Interviewer: This site on an acyl-CoA thioester hydrolase from Alphaproteobacteria mixes nonpolar strand surfaces with charged side chains and polar loops. How does a binder cover the greasy parts while satisfying the polar groups it takes from water?

The target is: MTAQKPRPKAEPRSAYREFYEMQTRWSDMDIYGHVNNVVYMQYCDAALNRSLIAAGALELNGSTPIGVVARNSTNYFSEISYPDNVVIGVRVEHIGNTSLLWGFGIFKDGEELTAAVSEYVHVYVNRDTRRPVPLTPELRELAERLYVSASVEEL

The starting minibinder, 90 residues long, is: SNAYINAVRLAENDIFILLYFEDGKLVEIHIEQPNRPTIVATLSKTEELKDYSVKSSVDGDILTLEIYNDGELVVTVTVDLDEVEVLDVR

Designer: Every structure and binding effect we discuss is computed, not measured. Each round makes changes to the best binder so far, the reference, and is compared with it.

Interviewer: What do I5A, A7V and K50E do to the interaction?

Designer: They are predicted to loosen it. On the binder's first strand, I5 rests against target A70 and V123, and A7 against target V121; loop residue K50 has no steady contact. The variant cannot be placed reliably, so disturbed packing is only a guess.

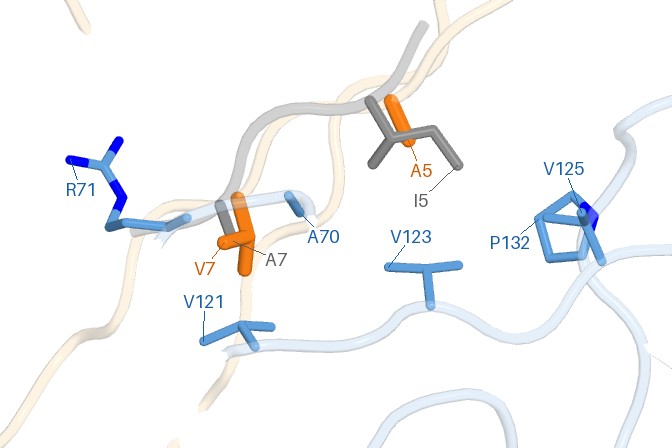
Binder changes I5A and A7V near target A70, V121 and V123, with old side chains gray, new ones orange and target residues blue. These views use one predicted model apiece and draw its polar contacts as dashes; the text counts only contacts that most of the models share.

Interviewer: True or false: with N6D, the binder no longer binds as well as the reference.

Designer: False; it is expected to bind about as well. Binder N6 only grazes target A70, whereas D6 forms a salt bridge with target R71, which also gains a backbone hydrogen bond from binder A7. Binder Y20 loses its packing against target R131, perhaps offsetting that. The reference stays.

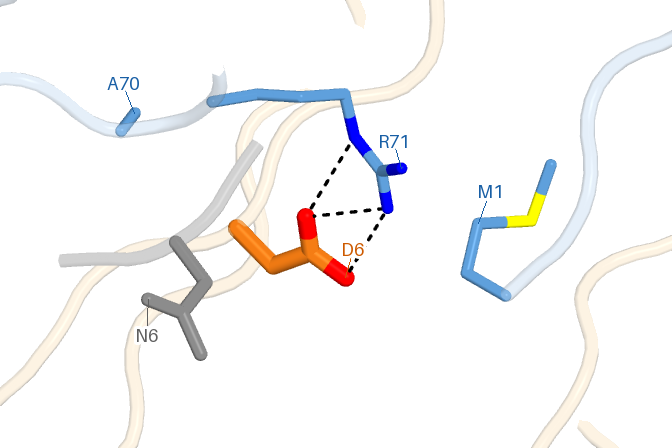
Binder change N6D beside target A70 and R71.

Interviewer: After R9V, A11K and Y20R, how well does it bind?

Designer: Better, the prediction says. Binder R9 lies against target L101 and pairs with E119. Now K11 supplies that salt bridge from a loop, while V9 brushes target R71, L101 and V121. Moving the charge off a nonpolar patch may help, although R20 replaces packing against target R131 with a nearby like charge. No change is isolated, and all three carry forward.

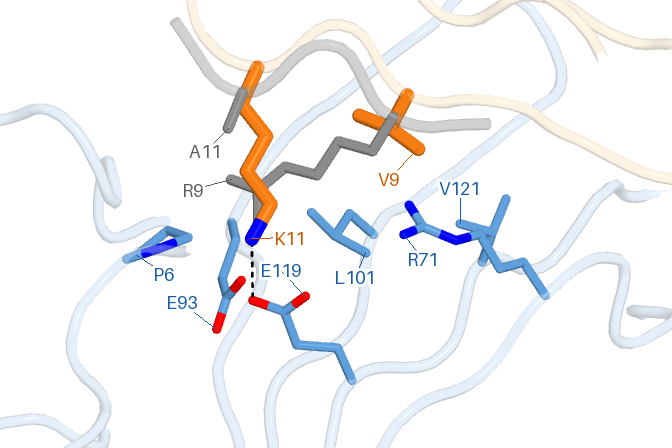
Binder changes R9V and A11K near target R71, L101, E119 and V121.

Interviewer: Is D14E with L18I a gain or a loss?

Designer: Seemingly neither; a predicted wash. On the binder's second strand, E14 keeps the backbone hydrogen bond to target H94 but drops aspartate's other contacts there. I18 covers target V123 as leucine does, plausibly because they are similarly sized and nonpolar. Neither is kept.

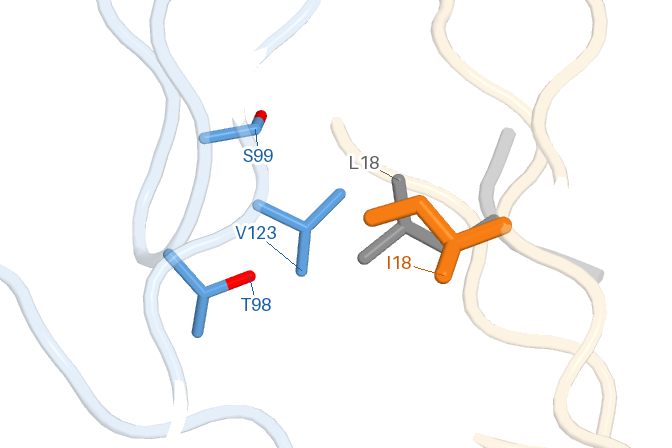
Binder change L18I near target T98, S99 and V123.

Interviewer: True or false: the variant with T38S and K45E binds less tightly than the reference.

Designer: False; it is modelled as binding more tightly. In a binder loop, S38 hydrogen-bonds to target N97 just as threonine does, and position 45 has no lasting contact either way. Elsewhere, binder E32 regains hydrogen bonds to target S99 and binder A7 settles against target A70, while D14 and F16 lose some packing. The cause is unclear, but both changes join the reference.

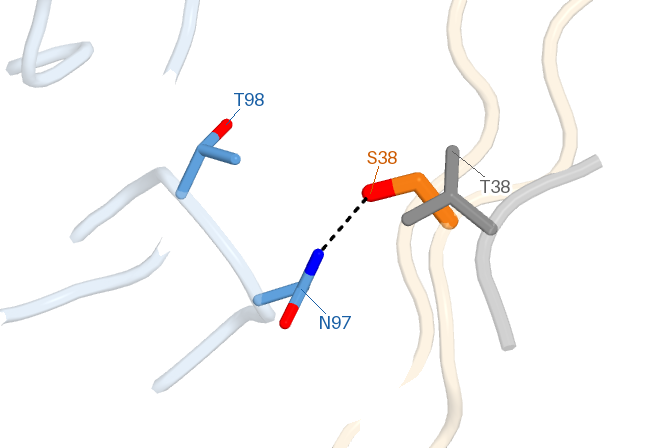
Binder change T38S beside target N97 and T98.

Interviewer: What do A7I and F16I do to the interaction?

Designer: They loosen it, by prediction. Binder A7 has a backbone-to-backbone hydrogen bond with target A70 and nestles against A70 and V121. I7 also reaches target R71 and V123 but loses that bond, while I16 gives up phenylalanine's contact with target L101. Bulk at 7 may pry the strands apart, though either change could be responsible.

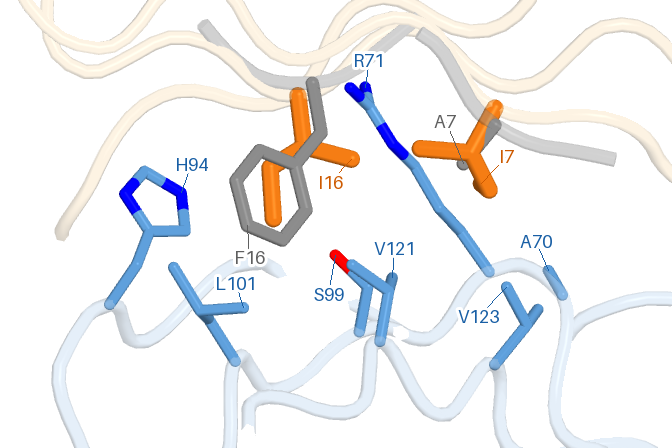
Binder changes A7I and F16I among target A70, H94, L101 and V121.

Interviewer: True or false: with F16W, the binder falls short of the reference.

Designer: True, its predicted binding is far weaker. Tryptophan keeps phenylalanine's contacts with target H94, S99, L101 and V121 and adds L100. But binder A7 leaves target V121, K11 loses its bridge to target E119, and E32 loses its bond to the target S99 backbone. The larger ring seems to unsettle the surrounding interface.

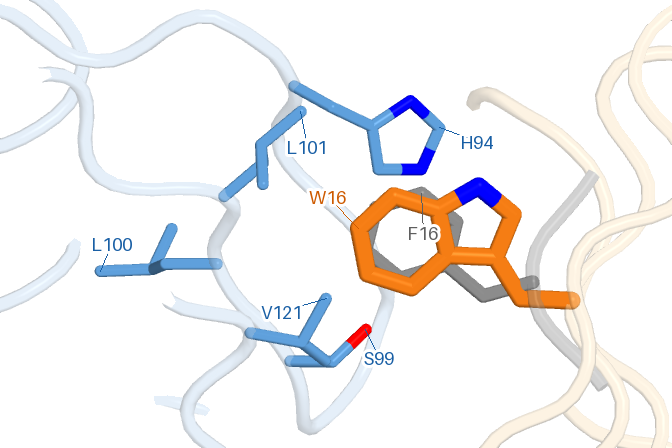
Binder change F16W among target H94, S99, L100, L101 and V121.

Interviewer: After N6F, how well does it bind?

Designer: Probably less well, going by the computation. Like asparagine, phenylalanine only skims target A70. The contacts do not explain the drop.

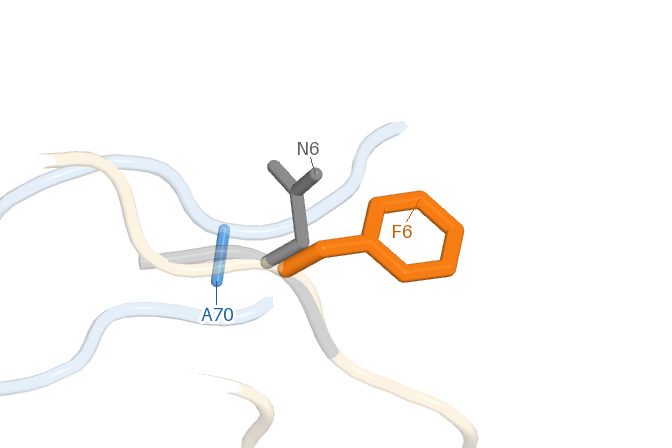
Binder change N6F beside target A70.

Interviewer: Would you call F16L a gain or a loss?

Designer: A predicted gain. Leucine stays against target H94 and V121 but releases S99 and L101. Binder L18 now reaches target S99, and binder D14 trades its side-chain hydrogen bond to target H94 for a backbone one. A smaller nonpolar residue may let the strand seat more comfortably. This becomes the reference.

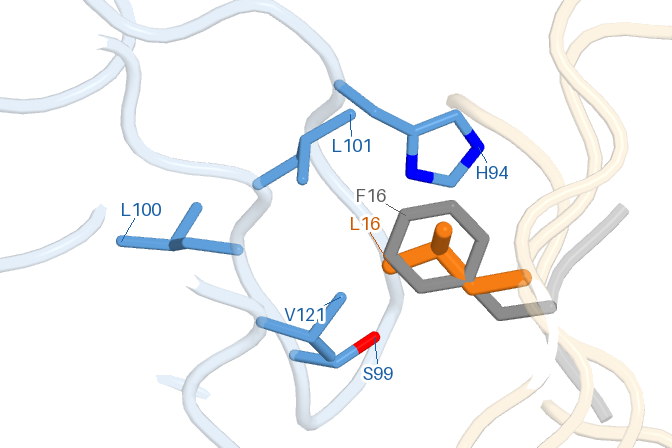
Binder change F16L among target H94, S99, L101 and V121.

Interviewer: True or false: Q33Y with P37L binds less tightly than the reference.

Designer: True, as modelled. Binder Q33 lightly touches the target from H94 through N97, and Y33 only through G96; P37 and L37 both graze target N97. Neither builds real packing. Losing proline might relax the binder loop, but the contacts offer no clear reason.

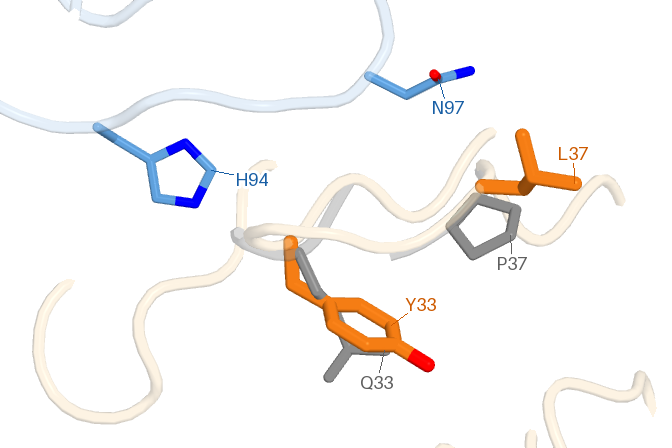
Binder changes Q33Y and P37L near target H94 and N97.

Interviewer: What does a round with L16F and R20K do to the interaction?

Designer: It loosens the predicted interaction greatly. Phenylalanine keeps target H94 and spreads over G96, S99, L100 and L101, but loses V121. K20, like arginine, puts positive charge near target R131. Undoing the leucine probably contributes, though lysine's share is unknown.

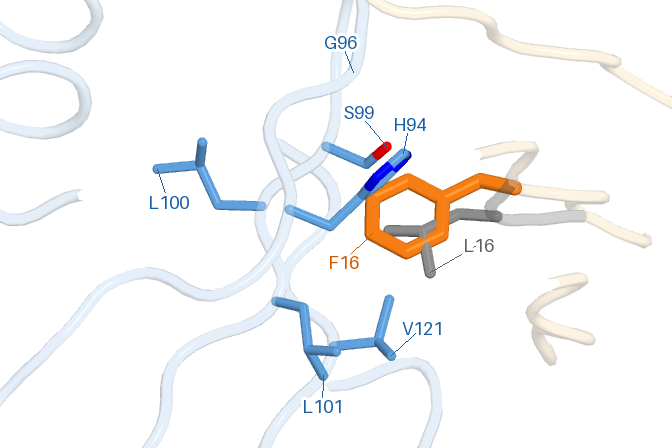
Binder change L16F among target H94, G96, S99, L101 and V121.

Interviewer: True or false: with L16D and E28H, it no longer binds as well.

Designer: True; it is expected to bind far less well. Binder L16 covers target H94 and V121, and E28, on the third strand, pairs with target R131. The variant has no dependable bound structure. Burying a carboxylate and removing a salt-bridge partner could both be costly.

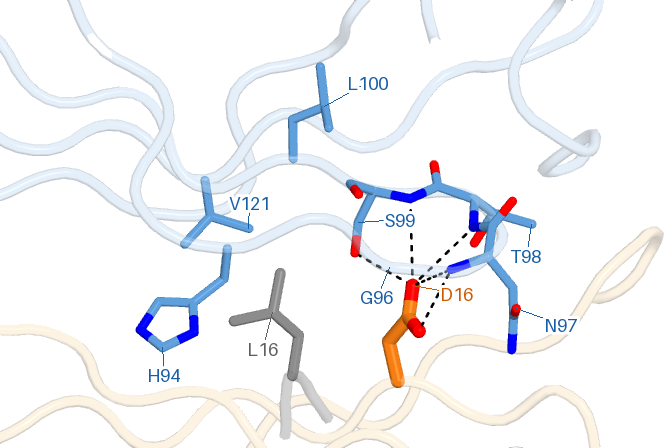
Binder change L16D near target H94, S99 and V121.

Interviewer: After N6Y, A7E and I15V, how well does it bind?

Designer: Far less well, by prediction. Binder E7 bridges to target R71 but forfeits alanine's backbone bond and packing. Y6 loses the faint touch on target A70, and V15, like isoleucine, hardly meets target H94. The binder shifts, taking I5 off target V123 and P132, and K11 off target E119. The new charge pair apparently cannot compensate.

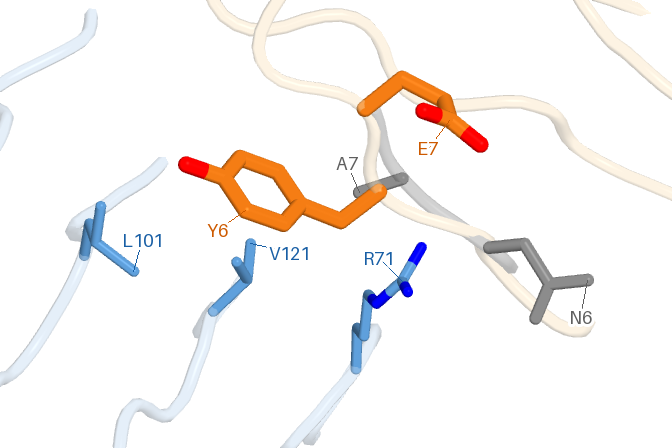
Binder changes A7E and N6Y near target R71, L101 and V121, with the old binder laid onto the new pose.

Interviewer: Is K11A with L16F a gain or a loss?

Designer: Seemingly a large loss in computed binding. Binder A11 touches target K5 in place of lysine's bridge to target E119. F16 adds target L101 to leucine's contacts, while binder L18 leaves target S99. Both the missing charge and the larger side chain may matter.

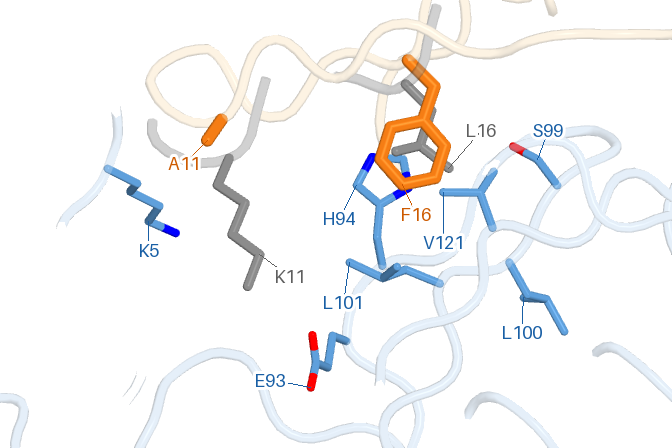
Binder changes K11A and L16F near target K5, H94, L101 and V121.

Interviewer: True or false: the variant with A7R, L16F and L18M binds less tightly.

Designer: True, far less tightly in the prediction. In the reference, A7, L16 and L18 together cover target A70, H94, S99, V121 and V123. No trustworthy arrangement emerges for the variant. A long, charged arginine seems ill suited to alanine's close quarters, but the changes cannot be separated.

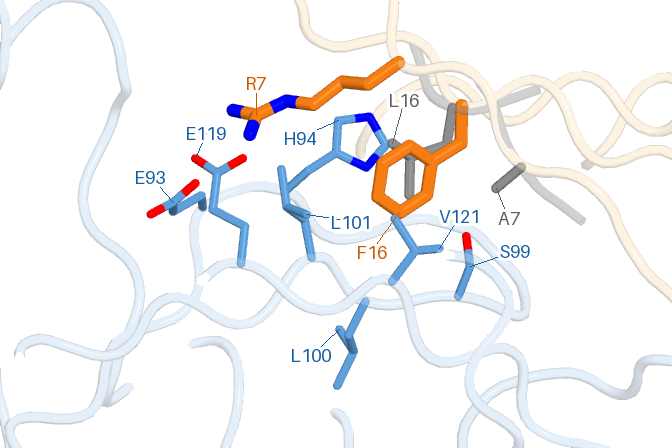
Binder changes A7R and L16F near target H94, L101, E119 and V121, with the variant laid onto the earlier design's pose.

Interviewer: Which design comes out best overall?

Designer: The one carrying R9V, A11K, F16L, Y20R, T38S and K45E. It is predicted to bind far better than the start, with a confidently modelled interface.

Its sequence is: SNAYINAVVLKENDILILLRFEDGKLVEIHIEQPNRPSIVATLSETEELKDYSVKSSVDGDILTLEIYNDGELVVTVTVDLDEVEVLDVR

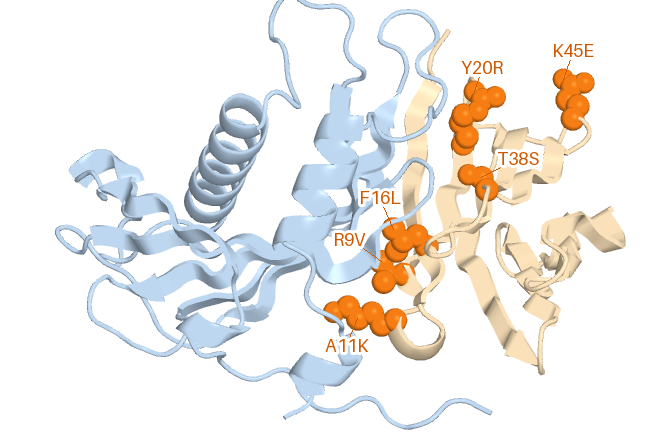
The whole final complex, with the target pale blue, the binder pale orange and side chains that differ from the start as orange spheres.

Interviewer: So what does this target want from a binder?

Designer: The predictions favor a nonpolar center of modest size: binder I5 and L18 over target V123, a small A7 whose backbone pairs with target A70, and L16 against target H94 and V121. Leucine over an aromatic ring at 16 has the most direct support; the other three are only varied alongside further changes.

Around that center, they favor matched polar groups: binder K11 opposite target E119, E28 opposite target R131, D14 bonding to target H94, and E32 and S38 hydrogen-bonding within the target's N97 to S99 stretch. Binder V9, H30 and P34 add packing against target R71, P132 and H94, respectively.

They argue against aromatics at binder positions 6 and 16 and, less directly, against bulk or charge at 7 and an acid at 16. An extra contact seems worth little here if it displaces those around it.